Engineer: The surface our nanobody covers combines helices, strands and loops, with hydrophobic side chains among charged ones. It belongs to an SseB N-terminal domain-containing protein from an unclassified Leucobacter.

The target sequence is MSDHDIMERLIGEAKAGRLELPELAAEFLGLSVALPSSTDPSEAGVTPVFVDIEGVPFMVVAASTEALRKTAALAGFAVTKRAGDIVSGIAPGLGLLVHTVHDTISFAPEILDDLRAGTSA

The starting binder is EVQLVESGGGLVEAGGSLRLSCVASGLVSNILGMAWFRQVPGQEREFVSHINIYLGSTYYADSVKGRFTISRDNAKNAMYLQMNELKPDDTAVYYCAASWILTDDPTSPENYQFWGQGTQVTVSS

The two are predicted to dock like this:
């Protein structure tokens, strides 16, 4: 089962009320995602794409490269990264916005803080 | 959890205007979309309007286009529905809804995880 299929299943469980947001966030850490970049990663490294949600910047990721095409994110490049590595490396105060082919969810900075605290290495 | 509280309903003459408010509290930072639905007793909830919280894009049911405007006040975690040119057919209980999951189709009630208690709008002729 692909990571995109796993993410779609998790969202389906959440829609049905069988999975709460913190539980979904914890499962998400084990998945790989496409991270869009406005710069060529082979030339200038990764420059993540952000959207502002009510004054808070959210880094954009997608469960597959197909899901990036369905978003308003403006990037010419993408790299695959483990979601757990992104969450570990993201600065406090930033959120994550996650696209699948049909759905979009977000993890607010508070949720990411809790995930990092629970998974500190 | 997110709690939604509607206000602003009431009785108004046909052709009049009302402004509904919905204030969200609790774990609101994950909300990506908000919507208004309405319901007449004995009928299913009918979609009225949707707003995407981060893109600001809006979507309206055909029956209200040009008469209703959905908007949001970021600082107050509040959503509004300005209802102009009201008709007796607009009489219903209006519900605020919110979602931390955005879908391609905002018109289905099952895509919203949080609901207010509703506010009555009655339009007299």
């Amino acid at each position: 089962m692909s990571d995109h299929d796993i993410m779609e299943r998790l969202i389906g469980e959440a829609k049905a009320g069988r999975l709460e947001l913190p539980e979904l966030a914890a499962e998400f850490l084990g998945l790989s995602v496409a991270l869009p970049s406005s710069t060529d990663p082979s030339e200038a490294g990764v420059t993540p794409v952000f959207v502002d949600i009510e004054g808070v910047p959210f880094m954009v990721v997608a469960a597959s490269t197909e899901a990036l095409r369905k978003t308003a994110a403006l990037a010419g490049f993408a790299v695959t990264k483990r979601a757990g590595d992104i969450v570990s490396g993201i600065a406090p105060g930033l959120g994550l916005l996650v696209h699948t082919v049909h759905d979009t969810i977000s993890f607010a900075p508070e949720i990411l803080d809790d995930l990092r605290a629970g998974t500190s290495a | 959890e997110v709690q939604l509280v509607e206000s602003g309903g009431g009785l108004v003459e046909a052709g009049g205007s009302l402004r509904l408010s919905c204030v969200a509290s609790g774990l609101v930072s994950n909300i990506l979309g908000m919507a208004w639905f309405r319901q007449v007793p004995g009928q299913e909830r009918e979609f009225v309007s949707h707003i995407n919280i981060y893109l600001g894009s809006t979507y309206y049911a055909d029956s209200v286009k040009g008469r209703f405007t959905i908007s949001r006040d970021n600082a107050k975690n509040a959503m509004y529905l300005q209802m102009n040119e009201l008709k007796p057919d607009d009489t219903a209980v209006y519900y605020c809804a919110a979602s931390w999951i955005l879908t391609d189709d905002p018109t289905s009630p099952e895509n919203y995880q949080f609901w207010g208690q509703g506010t009555q709008v009655t339009v007299s002729s």

Analyst: Structures and binding effects alike are predictions from modelled interfaces, not measurements. Numbering runs sequentially along each chain, without an antibody scheme. Each step makes replacements in the parent sequence, the best binder so far.

Engineer: Take S57→T/T103→S/Q113→R. In CDR3, T103 grazes target K15, H102 and D103, while Q113 has no steady contact, like S57 in CDR2. Is this positive, negative or null for affinity?

Analyst: Positive, by prediction, so it becomes the parent sequence. R113 forms a salt bridge with target E20, rests on G17 and hydrogen-bonds to the A14 backbone. Binder N111 gains a hydrogen bond to target K15. Arginine probably explains the gain, though it is not tested alone.

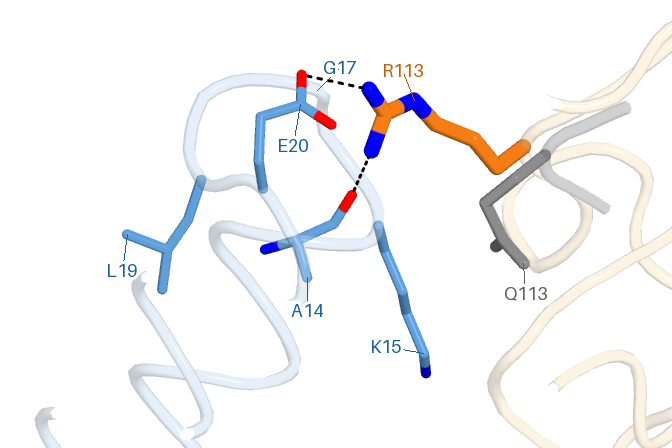
Q113→R near target A14, K15, G17 and E20, with the old side chain gray, the new one orange and target residues blue. Only one of the repeated predictions is pictured each time, with dashes for its possible hydrogen bonds; only those that persist from model to model count as bonds in the text.

Engineer: In CDR1, L32 lies against target L97, T104, I105 and S106. In CDR3, I101 meets target I11, K15, D103 and I105, and R113 pairs with target E20. Does L32→F/I101→Y/R113→Y retain less affinity than the parent sequence?

Analyst: Yes, far less is predicted, and no reliable binding mode emerges. The rings may crowd sites suited to aliphatic side chains, and tyrosine cannot keep the salt bridge.

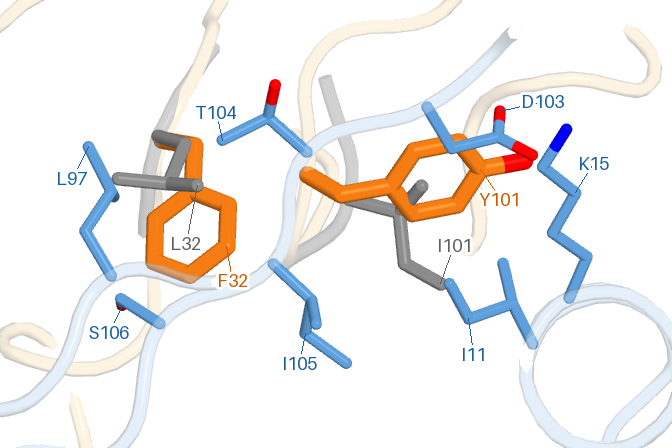
I101→Y and L32→F overlaid on the earlier pose, near target I11, K15, L97 and I105.

Engineer: L32 covers the target's strands, and D104 in CDR3 hydrogen-bonds to target H102. Can L32→T/D104→G be regarded as beneficial?

Analyst: No, it is predicted to be very detrimental, with no dependable placement. Threonine offers less hydrophobic surface, and glycine may loosen the loop.

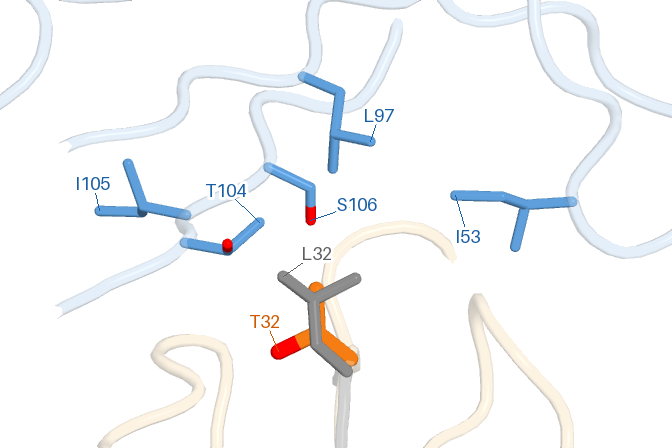
L32→T beside target L97, T104, I105 and S106.

Engineer: Rate S29→N/I53→V/S103→D. S29 in CDR1 brushes target A108 and E110, I53 in CDR2 rests on target E54, and S103 skims target K15, H102 and D103.

Analyst: Negative for predicted affinity. The new aspartate forms a salt bridge with target K15 but sits near target D103, so repulsion may offset the attraction. Valine hardly reaches target E54, and binder D104 loses a hydrogen bond to target H102.

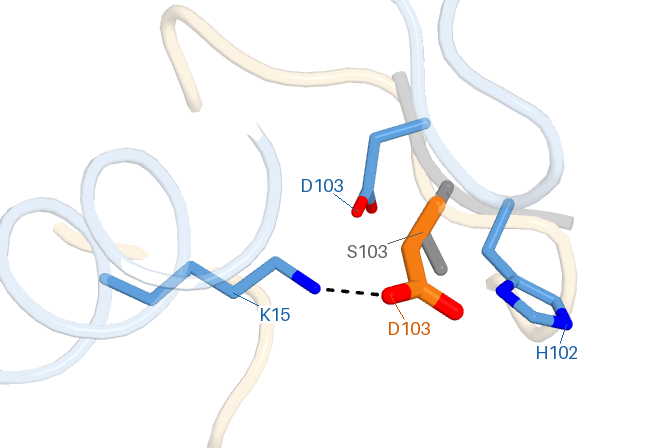
S103→D beside target K15, H102 and D103.

Engineer: Y54 in CDR2 contacts target V51, I53 and L97, I101 sits between helix and strand, and S103 makes only glancing contact. Does Y54→E/I101→F/S103→M retain less affinity?

Analyst: Yes, much less, as modelled. F101 reaches target A14 and L24, but the glutamate keeps only target I53. Binder L32 loses target L97, and binder D104 loses a hydrogen bond. Placing a charge on a hydrophobic patch is one plausible cause.

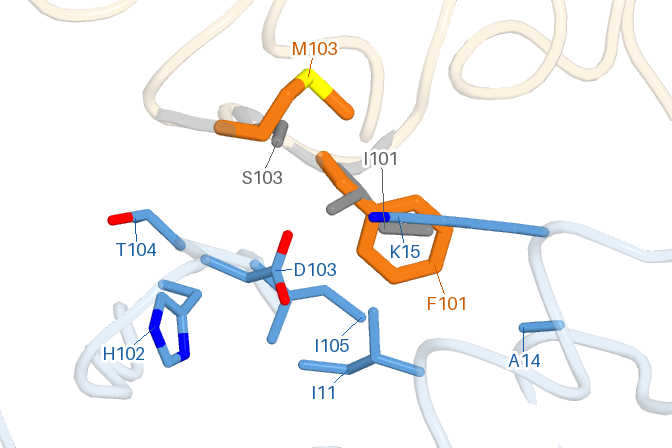
I101→F and S103→M near target I11, A14, K15 and H102.

Engineer: N30 in CDR1 touches target L21 and A108, hydrogen-bonding to the latter's backbone. I101 and S103 lie by target K15. Is N30→D/I101→P/S103→G beneficial?

Analyst: No, the computed effect is strongly detrimental, and the binder's position is uncertain. Proline and glycine may distort CDR3 on either side of L102, which pairs its backbone with target T104.

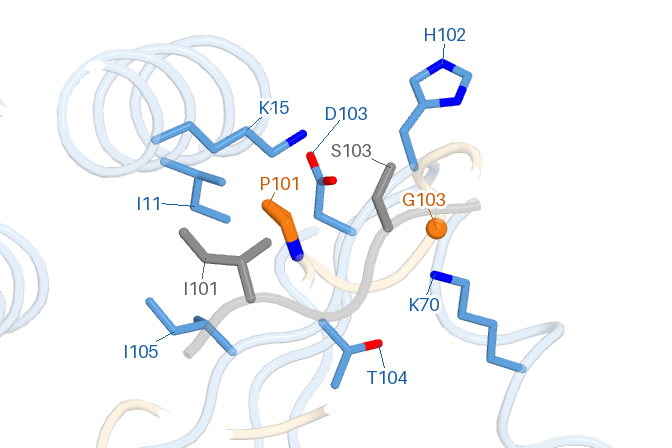
I101→P and S103→G overlaid on the earlier pose, near target K15, H102, D103 and T104.

Engineer: Rate N30→S/S103→Y/R113→L, at residues lying by target A108, H102 and E20, respectively.

Analyst: Strongly negative in the prediction, with no convincing complex. Leucine gives up the charge pairing and tyrosine may be too bulky, but their effects cannot be separated.

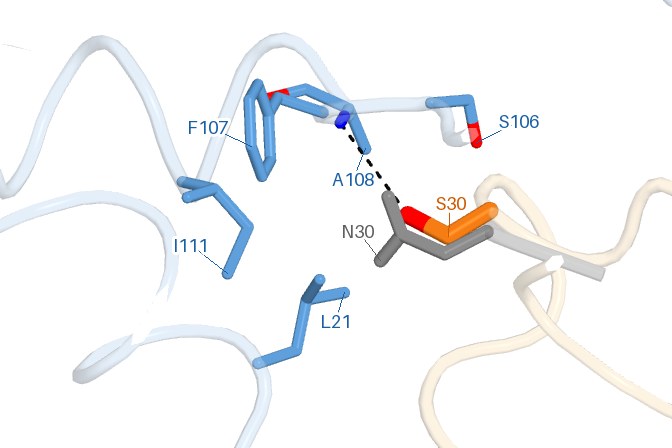
N30→S near target L21, S106 and A108.

Engineer: L32 and L102 both meet target T104, and S103 grazes the adjoining loop. Does L32→W/L102→Y/S103→V retain less affinity?

Analyst: Yes, far less is expected, and the binder finds no clear seat. Two large rings may not fit along that strand.

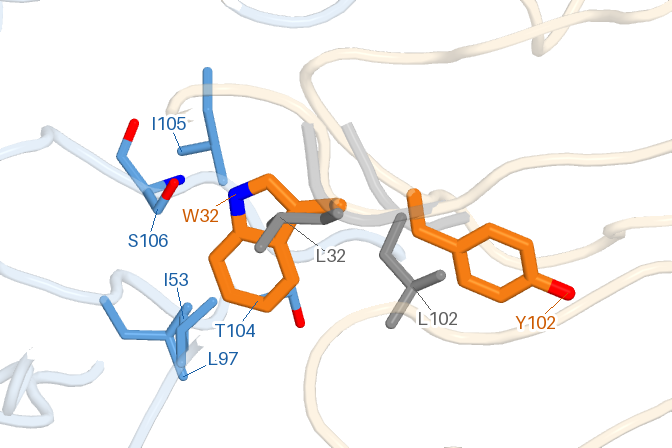
L32→W and L102→Y overlaid on the earlier pose, near target L97, T104 and S106.

Engineer: S29 brushes target A108 and E110, while G33 in CDR1 and G56 in CDR2 lack steady contacts. Can S29→K/G33→P/G56→R be regarded as beneficial?

Analyst: Yes, it is predicted to be beneficial and becomes the parent sequence. K29 forms a salt bridge with target E110, and R56 with target D52, while P33 has no steady partner. Binder Y54, W100 and L102 gain packing, though L32 loses target L97. Matching the acidic residues probably helps, but no replacement is isolated.

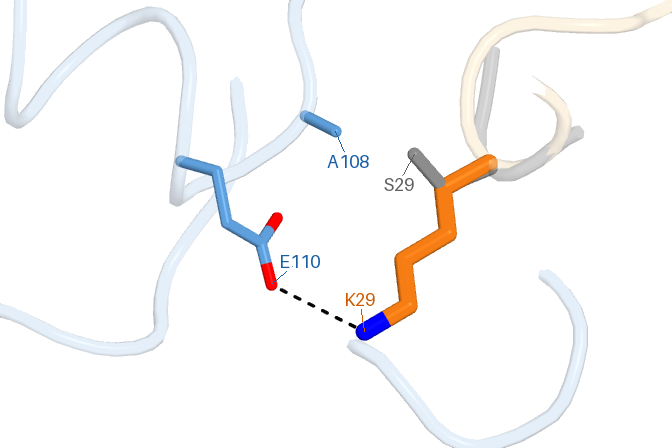
S29→K beside target A108 and E110.

Engineer: Rate L32→F/L102→K/R113→Y. Both leucines rest on target T104, and the arginine pairs with target E20.

Analyst: Very negative for modelled affinity, with no trustworthy arrangement. L32→F and R113→Y again appear together in a large loss, suggesting that at least one fits poorly.

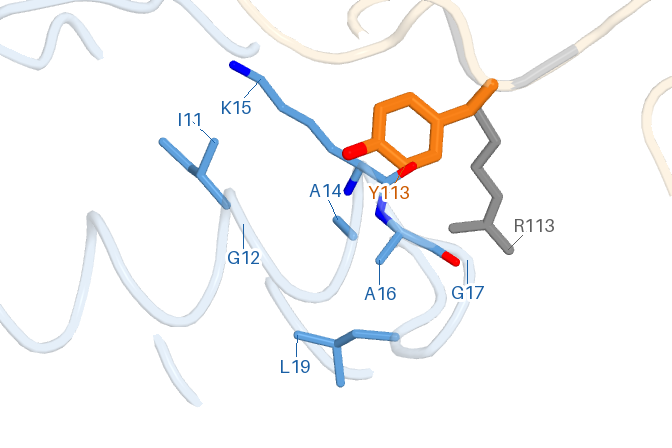
R113→Y overlaid on the earlier pose, near target A14, G17 and L19.

Engineer: N30 touches target L21 and A108, S103 now hydrogen-bonds to target K15 and D103, and R113 holds target E20. Does N30→S/S103→P/R113→N retain less affinity?

Analyst: Yes, it is predicted to retain less. S30 and N113 hydrogen-bond to the target backbone at A108 and A14, respectively. However, proline cannot make serine's hydrogen bonds, and the salt bridges to target E20 and E110 disappear, probably outweighing new packing by binder L27 and L32.

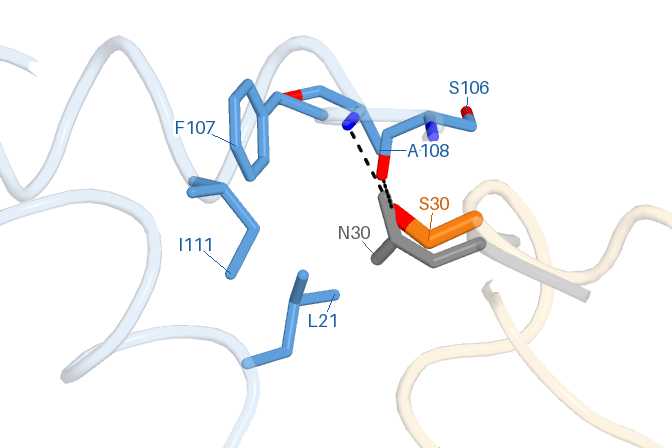
N30→S near target L21, A108 and I111.

Engineer: Y54 covers target V51, I53, L97 and H99, and W100 in CDR3 meets target E20 and L21. Is Y54→L/W100→F beneficial?

Analyst: Yes, the prediction improves, making this the parent sequence. L54 keeps target I53 and L97, and F100 keeps target L21. Binder E1 now touches target E20 and hydrogen-bonds to the L21 backbone. Smaller hydrophobic side chains may seat more easily, though the contacts do not clearly explain the gain.

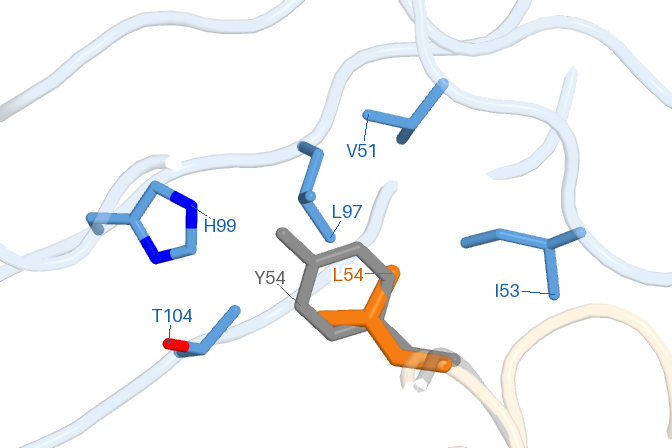
Y54→L beside target V51, I53, L97 and H99.

Engineer: Rate N30→Y/L102→H. These residues hydrogen-bond to the target backbone at A108 and T104, respectively.

Analyst: Strongly negative, as computed. The histidine keeps its backbone bond, but Y30 trades target A108 for I111. Despite new contacts elsewhere, binder E1 loses its packing and hydrogen bond, and L32 loses target T104. The larger side chains may shift the binder.

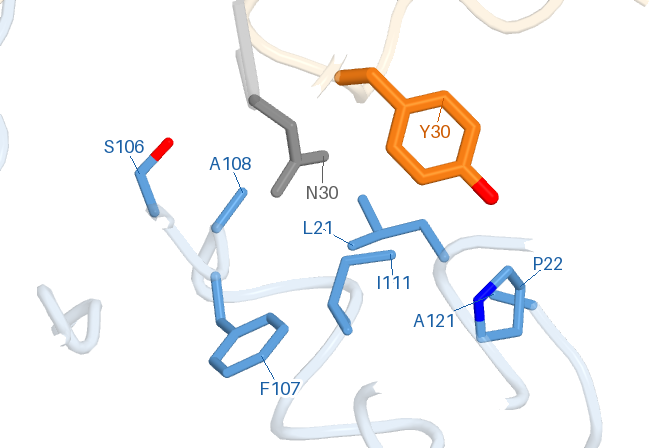
N30→Y near target L21, A108 and I111.

Engineer: L54 touches target I53 and L97, D104 holds target H102, and R113 pairs with target E20. Does L54→I/D104→L/R113→H retain less affinity?

Analyst: Yes, far less is predicted, without a settled orientation. Leucine's side chain cannot hydrogen-bond, and a shorter, mostly neutral histidine probably substitutes poorly for arginine.

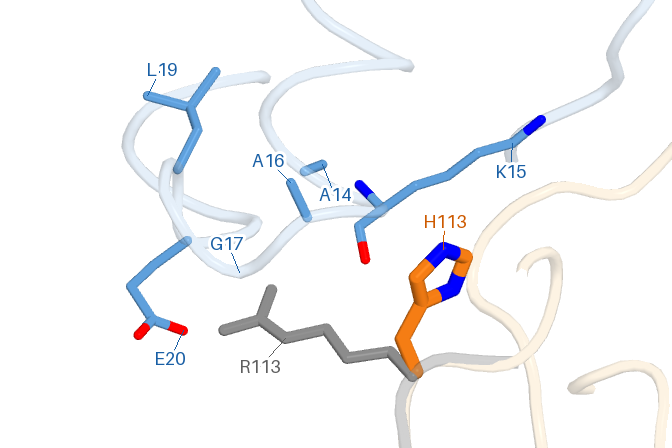
R113→H overlaid on the earlier pose, near target A14, G17 and E20.

Engineer: L32 and I101 both contact target I105, while L54 meets target I53 and L97. Can L32→F/L54→G/I101→S be regarded as beneficial?

Analyst: No, it is modelled as highly detrimental, and the interface is unresolved. Glycine and serine likely strip away hydrophobic packing, while phenylalanine may crowd the strand.

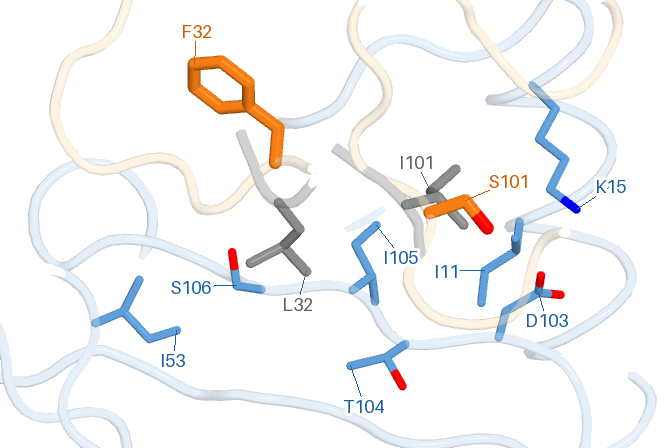
I101→S and L32→F overlaid on the earlier pose, near target I11, K15 and I105.

Engineer: Rate L32→D/L54→S/N111→T. The leucines cover the target's strands, and N111 in CDR3 hydrogen-bonds to target K15.

Analyst: Sharply negative for expected affinity, with no credible fit. Burying aspartate is costly, and serine probably covers the hydrophobic patch poorly.

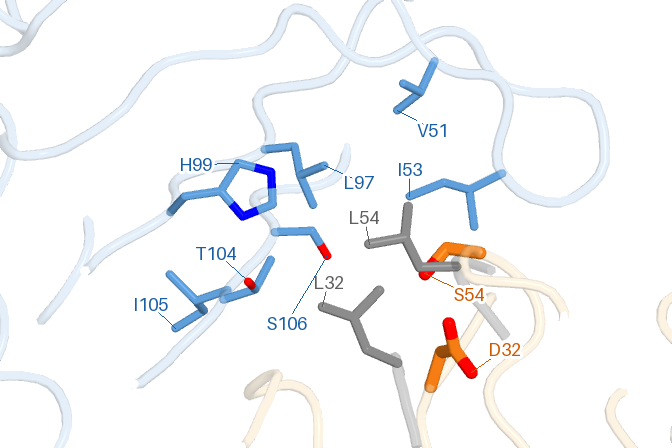
L54→S and L32→D overlaid on the earlier pose, near target I53, L97 and I105.

Engineer: L32 lies along target T104 to S106, and R113 meets target G17 and E20. Does L32→N/R113→Q retain less affinity?

Analyst: Yes, much less by prediction, and the geometry is uncertain. The neutral amides presumably sacrifice both hydrophobic packing and the salt bridge.

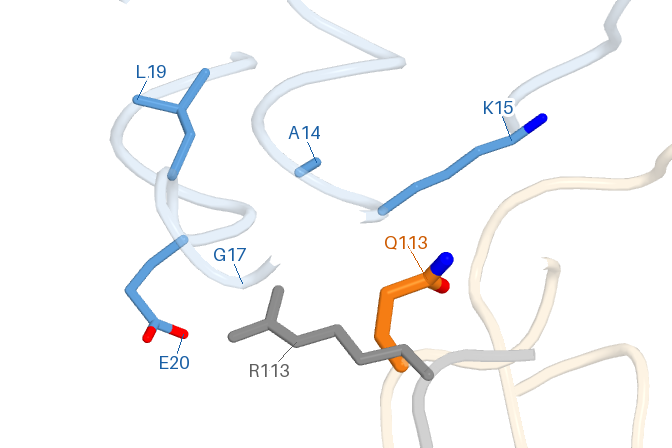
R113→Q near target A14, G17 and E20.

Engineer: Which design is best overall?

Analyst: The one combining S57→T/T103→S/Q113→R, S29→K/G33→P/G56→R and Y54→L/W100→F. It is predicted to bind far better than the start, with a confidently modelled interface.

Its sequence is EVQLVESGGGLVEAGGSLRLSCVASGLVKNILPMAWFRQVPGQEREFVSHINILLRTTYYADSVKGRFTISRDNAKNAMYLQMNELKPDDTAVYYCAASFILSDDPTSPENYRFWGQGTQVTVSS

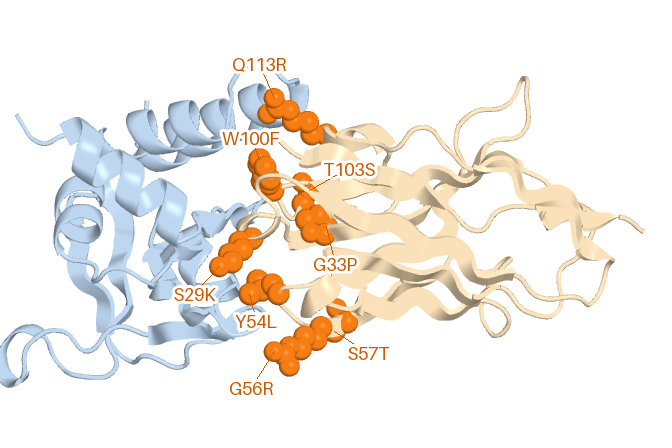
The final complex, with the target pale blue, the binder pale orange and side chains that differ from the start as orange spheres.

Engineer: What does this target want from a binder?

Analyst: The predictions favor moderately sized hydrophobic side chains: L32 along target T104 to S106, L54 on target I53 and L97, F100 on target L21, and I101 between target I11 and I105. Binder L102 and D104 pair their backbones with the target, while the small polar N30, S103 and N111 add hydrogen bonds.

They also favor positive charges facing the target's acids, with R113, R56 and framework R72 meeting target E20, D52 and E54, respectively. K29 can reach target E110, though that bridge is not a steady part of the final interface.

They disfavor bulky or polar residues at binder position 32, polar ones on the hydrophobic patch at 54, and giving up N30, I101, D104 or R113. These replacements all come in groups, so each single-position preference remains an inference.